# Nanobody design against ribonuclease P protein component 2

The target was ribonuclease P protein component 2 from the Asgard group.

Target sequence: MKAEKHRYIAFEIISKINEITEEKLLNTIWHQLYTLYGEHGTSKMGLWLMNFDPKNKKGILRCNLKELDKLRTALATITSFDRKKQPEVIFYIIGISGTIKTIKEKYFLEK

Starting nanobody, numbered sequentially along the chain like the target: DVQLVESGGGLVQPGGSLRLSCAASESISSDYILAWYRQGPGEQRELVAVIFGDGTLRYADSVKGRFTISRDNAKNMVYLLMSNLRPEDTAVYYCNRPSHEPWGQGTQVTVSS

The predicted pose of the binder on its target:
Amino acid sequence: MKAEKHRYIAFEIISKINEITEEKLLNTIWHQLYTLYGEHGTSKMGLWLMNFDPKNKKGILRCNLKELDKLRTALATITSFDRKKQPEVIFYIIGISGTIKTIKEKYFLEK
Amino acid sequence: DVQLVESGGGLVQPGGSLRLSCAASESISSDYILAWYRQGPGEQRELVAVIFGDGTLRYADSVKGRFTISRDNAKNMVYLLMSNLRPEDTAVYYCNRPSHEPWGQGTQVTVSS
Repeated sequence: MKAEKHRYIAFEIISKINEITEEKLLNTIWHQLYTLYGEHGTSKMGLWLMNFDPKNKKGILRCNLKELDKLRTALATITSFDRKKQPEVIFYIIGISGTIKTIKEKYFLEK
Repeated sequence: DVQLVESGGGLVQPGGSLRLSCAASESISSDYILAWYRQGPGEQRELVAVIFGDGTLRYADSVKGRFTISRDNAKNMVYLLMSNLRPEDTAVYYCNRPSHEPWGQGTQVTVSS
């Protein structure tokens, strides 16, 4: 039996960019994963975007438990979209949980 | 809400070729990242090929040089051209927007003599 354990990462993108589309977010994260970890490392991530708000730049990612530190490193090293040299974004990790329920509870007071 | 439907699978001899197709229910944005995955018997689903919004292509080491991913946005299609097929390529193949649910039913490719 090959049961995969997951972790959920709630994140915010701190940037002066007005709106970040889901497509730009995903292209950027996936490019960074390939840059750091190559084909095999990226394929092991189990990366999934559970939710993303383009205006507020907040979302929830899921990955395989064993790959959590690699994903955290990838997010921490992204400084721009479109692979530009000038820093324009910071990924801030709001929280990490083993369940989607706990992540949703963190957003309870922010109506 | 784009739905992706895979087709083109079948039984093929080792060394053969096959082209898989993936039809989208709606227009495919040129910015979409699109991918083919596969899952062999008793195995985890694995990433096979990726085409990025900027046109960059990535392949698993096991298929590099043998498989080609492409897209035709005018026809809302994604393709996987498979050549020099091997028995270990036997799997159900899935087309998806990476990091999105849900998966389609997939298309079975069986490489056997």

All structures and effects on binding described here are a prediction model's estimates, and none was measured.

1. Y59W/R97L was predicted to weaken binding greatly relative to the starting baseline. Arg97 in CDR3 had formed salt bridges with the target's Glu22 and Glu23, whereas Tyr59 in CDR2 only grazed target Glu39. The model could not place the new design reliably. Leucine cannot pair with a carboxylate, so the lost charge is a plausible cause, although the bulkier Trp59 may have contributed.

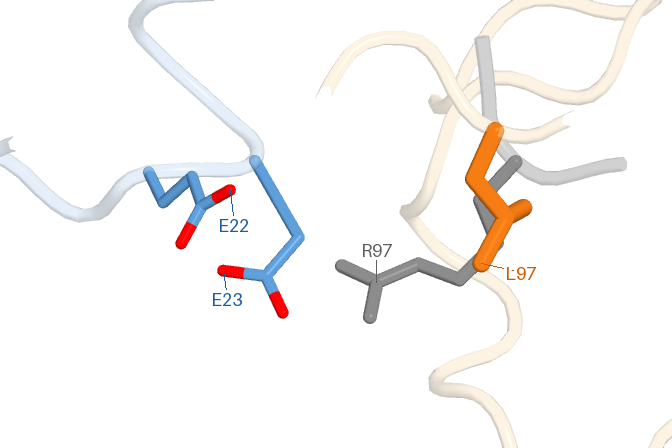
R97L beside target Glu22 and Glu23, with the old side chain gray, the new one orange and target residues blue. Only one of the repeated predictions is pictured each time, with dashes for its possible hydrogen bonds; the text follows the consensus of the predictions, so the two can differ.

2. R58V left the nanobody much less likely to bind, by the model. Arg58 in CDR2 had lain against the target's Tyr34, and with valine no convincing complex emerged. In this setting the shorter side chain may have given up that packing without finding a substitute.

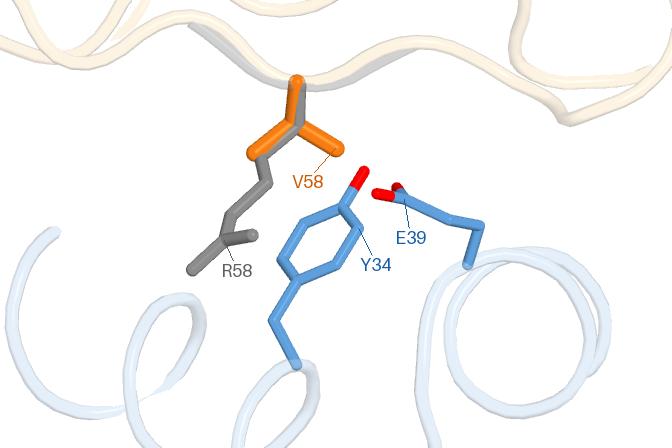
R58V laid onto the baseline's pose, with target Tyr34 and Glu39.

3. The calculation strongly disfavored F52Y/Y59K. Phe52 in CDR2 had rested on Asn27, Trp30, His31 and Tyr34 along one face of a target helix, while the binder's Tyr59 was peripheral. No dependable pose was found. A hydroxyl may be hard to accommodate against that largely aromatic surface, but its effect could not be separated from that of Lys59.

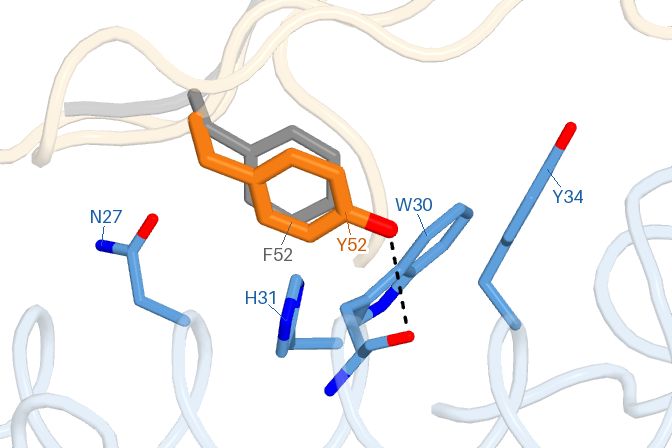
F52Y with target Asn27, Trp30, His31 and Tyr34.

4. R58V/E101V was predicted to impair binding severely. Besides removing the binder's Arg58 from target Tyr34, it took away Glu101 in CDR3, which had packed against and hydrogen-bonded to target Trp48. The binding mode became uncertain. Since R58V had already done as much alone, this said little about position 101.

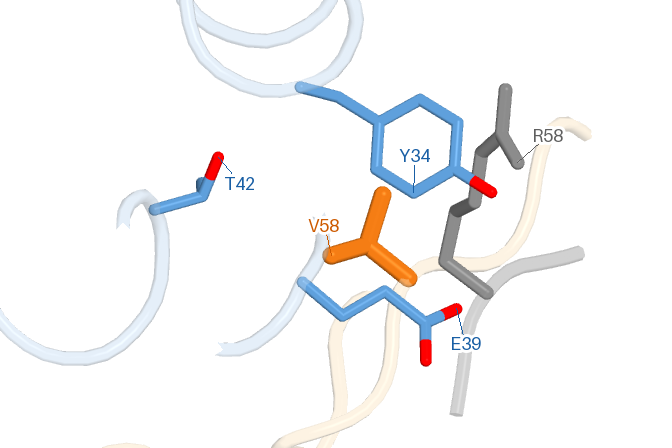
R58V with target Tyr34, Glu39 and Thr42.

5. With F52H, predicted binding was far weaker. Histidine kept a flat ring in CDR2 where phenylalanine had covered the target's Asn27, Trp30, His31 and Tyr34, yet the model no longer settled on a pose. Imidazole is much more polar than a phenyl ring, which suggested that this patch needed a nonpolar partner.

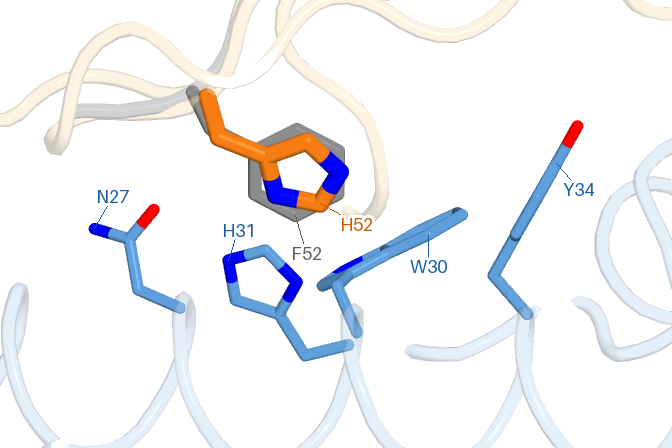
F52H with target Asn27, Trp30, His31 and Tyr34.

6. F52Y/P98D was heavily disfavored by the calculation. The binder's Phe52 and Pro98, the latter in CDR3, had both leaned on target Trp30, and the new design had no trustworthy placement. Both replacements brought polar groups toward the indole, and aspartate also lacks proline's restraint on the backbone. Either replacement could have been responsible.

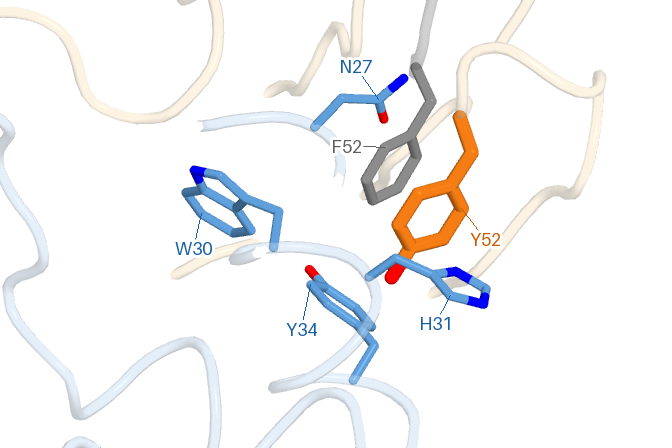
F52Y against the target helix bearing Asn27, Trp30, His31 and Tyr34.

7. By the model, I33T made binding much less likely. Ile33 in CDR1 had also packed on the target's Trp30. Threonine preserves the branching but is shorter and carries a hydroxyl, and it yielded no well-defined complex. The likely reading was that Trp30 needed hydrophobic cover from this side too.

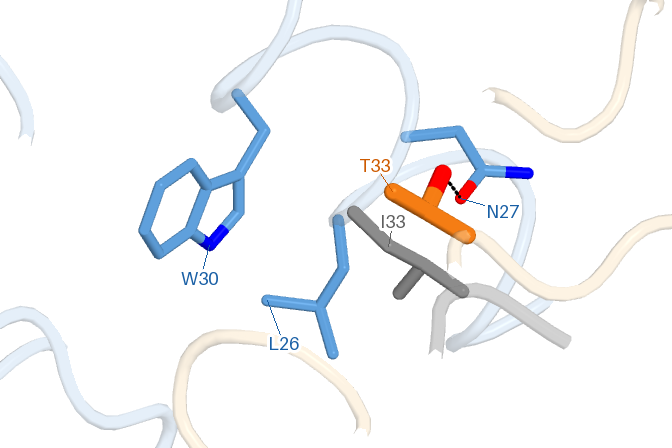
I33T with target Leu26, Asn27 and Trp30.

8. Y32E was predicted to weaken binding sharply. The ring of Tyr32 in CDR1 had lain against target Glu23, and the glutamate variant could not be positioned with confidence. Trading that ring for a negative charge next to another carboxylate probably added repulsion as well as costing packing.

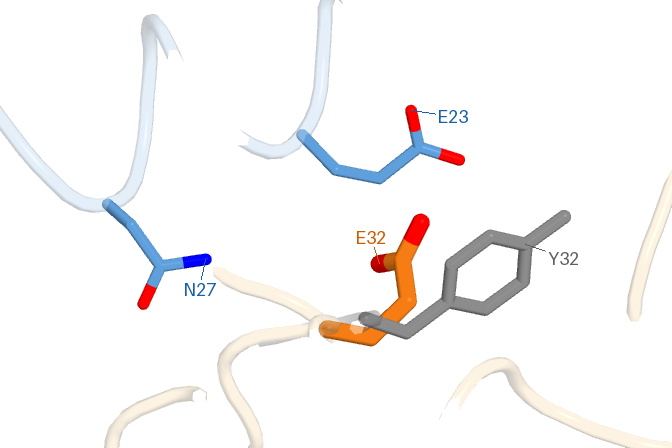
Y32E with target Glu23 and Asn27.

9. F52L/T56V was predicted to strengthen binding and became the baseline. In CDR2, Leu52 kept the packing on target Trp30, His31 and Tyr34, though not on Asn27, and Val56 lay against His31 as threonine had. Elsewhere, the backbone of the binder's Tyr59 gained a hydrogen bond to target Glu39. CDR3 also rearranged: Pro98 now packed on target Trp48 and made a main-chain hydrogen bond with Leu49, while Ser99 gave up its contacts with the target's Trp30, Leu47 and Trp48. A compact, more aliphatic CDR2 may have let the nanobody seat better, but neither replacement was tested alone.

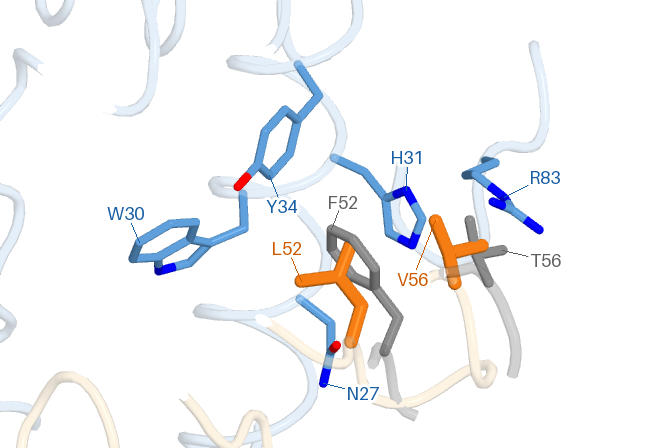
F52L/T56V with target Asn27, Trp30, His31, Tyr34 and Arg83.

10. The calculation came out strongly against V50I/S99F. In the new baseline, Val50 in CDR2 touched target Tyr34, and Ser99 in CDR3 hydrogen-bonded to target Glu22 and packed on Leu49. The model found no reliable arrangement for the variant. Both replacements added bulk, and phenylalanine removed the hydroxyl, so crowding or the missing hydrogen bond could have been the cause.

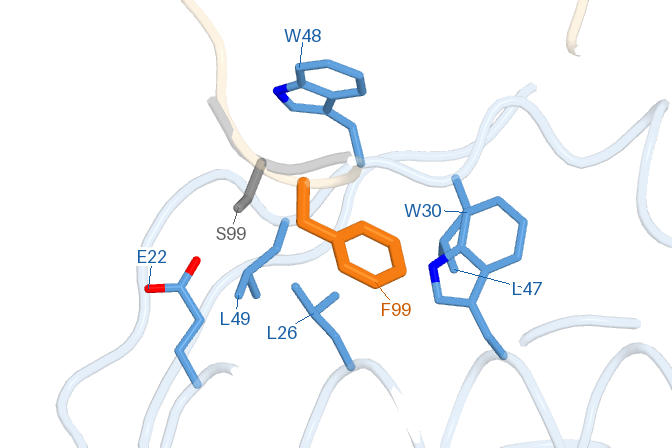
S99F laid onto the baseline's pose, with target Glu22, Leu26, Trp30, Leu47, Trp48 and Leu49.

11. L52F/L57T was much less likely to bind, by the model. The restored Phe52 packed on target Trp30, His31 and Tyr34 just as leucine had, and its CDR2 neighbor Thr57 lost the faint contact Leu57 had made with target Glu39. The binder's Ser99 recovered its hydrogen bonds to target Trp30 and the Leu47 backbone. However, packing was lost between binder Gln44 and target Glu4, binder Arg58 and target Glu39, and binder Pro98 and target Trp48. This partial return to the starting arrangement was consistent with leucine seating better at position 52, though Thr57 could not be excluded as the cause.

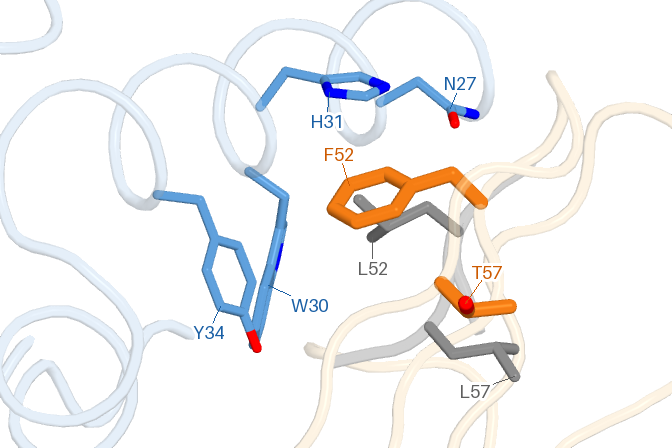
L52F/L57T with target Asn27, Trp30, His31 and Tyr34.

12. For V50S/L52Y, the prediction was a large loss of binding. The binder's Val50 had packed on target Tyr34, and Leu52 on Trp30, His31 and Tyr34. With hydroxyl-bearing residues at both CDR2 positions, the pose was no longer well defined. Polar groups again seemed poorly suited to this helix face, although tyrosine at position 52 had only ever appeared alongside another replacement.

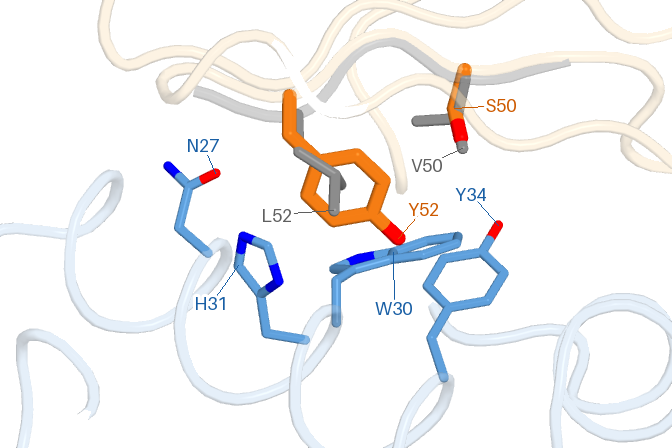
V50S/L52Y laid onto the baseline's pose, with target Asn27, Trp30, His31 and Tyr34.

13. The calculation favored R58V/H100W, which was carried forward as the baseline. Arg58 had packed on target Tyr34 and Glu39, whereas Val58 kept Tyr34 and met Thr42 and Ser43. In CDR3, His100 had only brushed target Trp48, and Trp100 was similarly loose against Glu22 and Trp48. The binder's Tyr32 gained a hydrogen bond to target Glu23, and in the framework Tyr37 reached target Trp48 and Gln44 bonded to the Glu4 backbone. A close approach of like charges, binder Asp61 and target Glu39, disappeared, as did the packing of binder Leu47 on Trp30 and Leu52 on Tyr34. R58V had been strongly disfavored in the starting nanobody, so its fit here apparently depended on Leu52 and Val56, on Trp100, or on their combination.

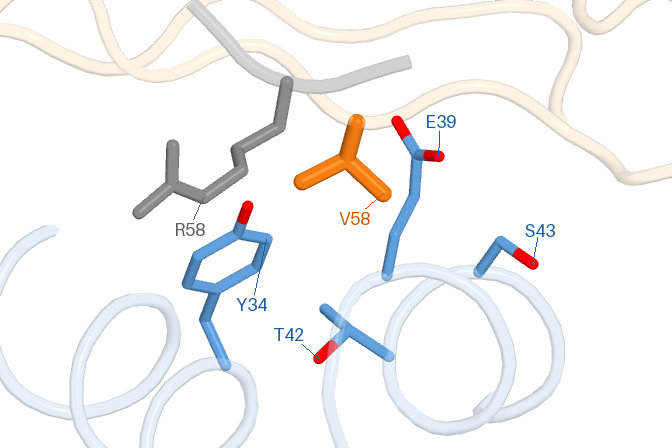
R58V with target Tyr34, Glu39, Thr42 and Ser43.

14. L57V/S99G was predicted to impair binding. Position 57 in CDR2 remained marginal, going from light contact with target Tyr34 and Glu39 to Glu39 alone. Gly99 lost serine's hydrogen bond to target Glu22 and only skimmed Trp48 and Leu49. The binder's Arg97 regained a salt bridge with target Glu23, but Tyr32 lost its hydrogen bond to that residue, and Pro98 lost its main-chain bond to Leu49. Glycine may have loosened CDR3, though the valine's share was unknown.

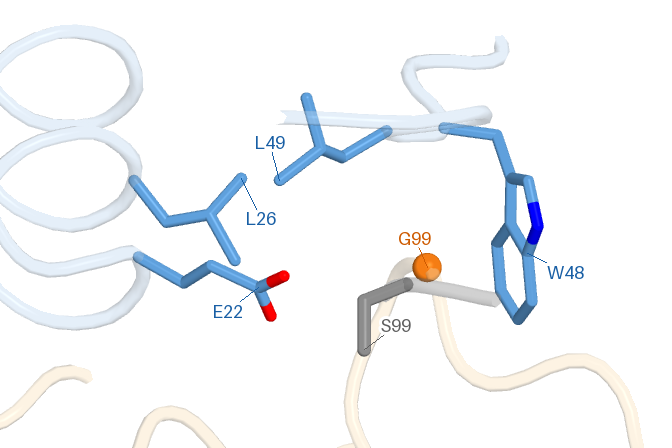
S99G with target Glu22, Leu26, Trp48 and Leu49.

15. V58N made the design far less likely to bind, by the model. Val58 had sat against the target's Tyr34, Thr42 and Ser43, and asparagine gave no credible pose. An amide is costly to bury without well-placed partners, so in this baseline the site appeared to prefer a small nonpolar side chain.

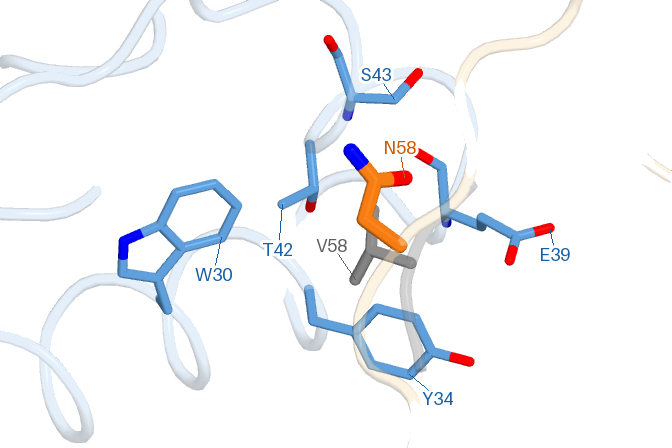
V58N laid onto the baseline's pose, with target Trp30, Tyr34, Glu39, Thr42 and Ser43.

16. Predicted binding weakened with D31R/S99T. Position 31 in CDR1 hydrogen-bonded to target Asn27 through its backbone, and arginine preserved that bond. Thr99 packed on target Leu26 and Leu49 and made a backbone hydrogen bond to Trp48, but lacked serine's bond to Glu22. The binder's Trp100 gained packing on target Glu22, Leu49 and Asn51. The added contacts did not account for the decline, which may have reflected the lost Glu22 bond or the charge reversal at position 31.

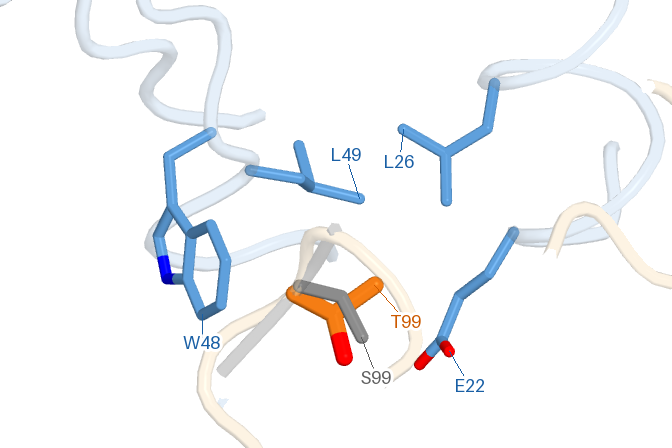
S99T with target Glu22, Leu26, Trp48 and Leu49.

17. E101R was predicted to improve binding and was kept. By this stage Glu101 in CDR3 had no persistent contact with the target, whereas Arg101 formed a salt bridge with target Glu22. The binder's Arg97 also paired with target Glu23 again, while Tyr32 lost its hydrogen bond to it. Turning an idle negative charge into a positive one beside these glutamates most likely explained the gain.

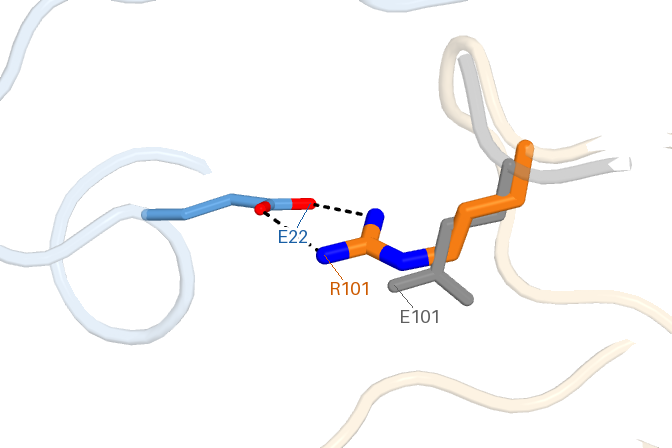
E101R with target Glu22.

The best design overall carried F52L/T56V/R58V/H100W/E101R. It was predicted to bind far better than the starting nanobody, and the model was confident of its interface.

Final sequence: DVQLVESGGGLVQPGGSLRLSCAASESISSDYILAWYRQGPGEQRELVAVILGDGVLVYADSVKGRFTISRDNAKNMVYLLMSNLRPEDTAVYYCNRPSWRPWGQGTQVTVSS

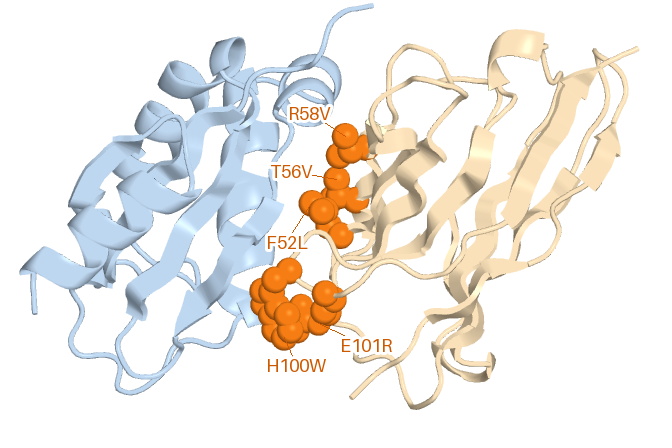
The final complex, with the target pale blue, the binder pale orange and the side chains that differ from the start as orange spheres.

For this target, the predictions favor nonpolar cover over the helix face formed by Trp30, His31 and Tyr34. In the final design, the binder's Ile33, Val50, Leu52 and Pro98 surrounded Trp30, Val56 lay on His31 and Tyr34, and Val58 extended the cover to Thr42 and Ser43. Compact aliphatic side chains suited CDR2, with the caveat that Val58 was favored only together with Leu52, Val56 and Trp100.

At the target's acidic Glu22 and Glu23, the predictions favor positive charges and hydrogen-bond donors, supplied by the binder's Arg97, Arg101 and Ser99, with the Tyr32 ring alongside. Every design that replaced Ser99 was disfavored, although each had another replacement too. The target's strand from Trp48 to Asn51 took main-chain hydrogen bonds at Leu49 from the binder's Pro98 and Trp100. It also took ring packing, from binder Tyr37, Pro98 and Trp103 on Trp48 and from Trp100 on Met50 and Asn51. Polar contacts edged the site, including binder backbone bonds to target Asn27 and a salt bridge from binder Lys64 to target Glu39.

The calculations argue against polar replacements at binder positions 33, 52 and 58, and against acidic side chains at 32 and 101, near the target's glutamates. Less certainly, they also discourage removing Arg97 or disturbing Val50 and Pro98.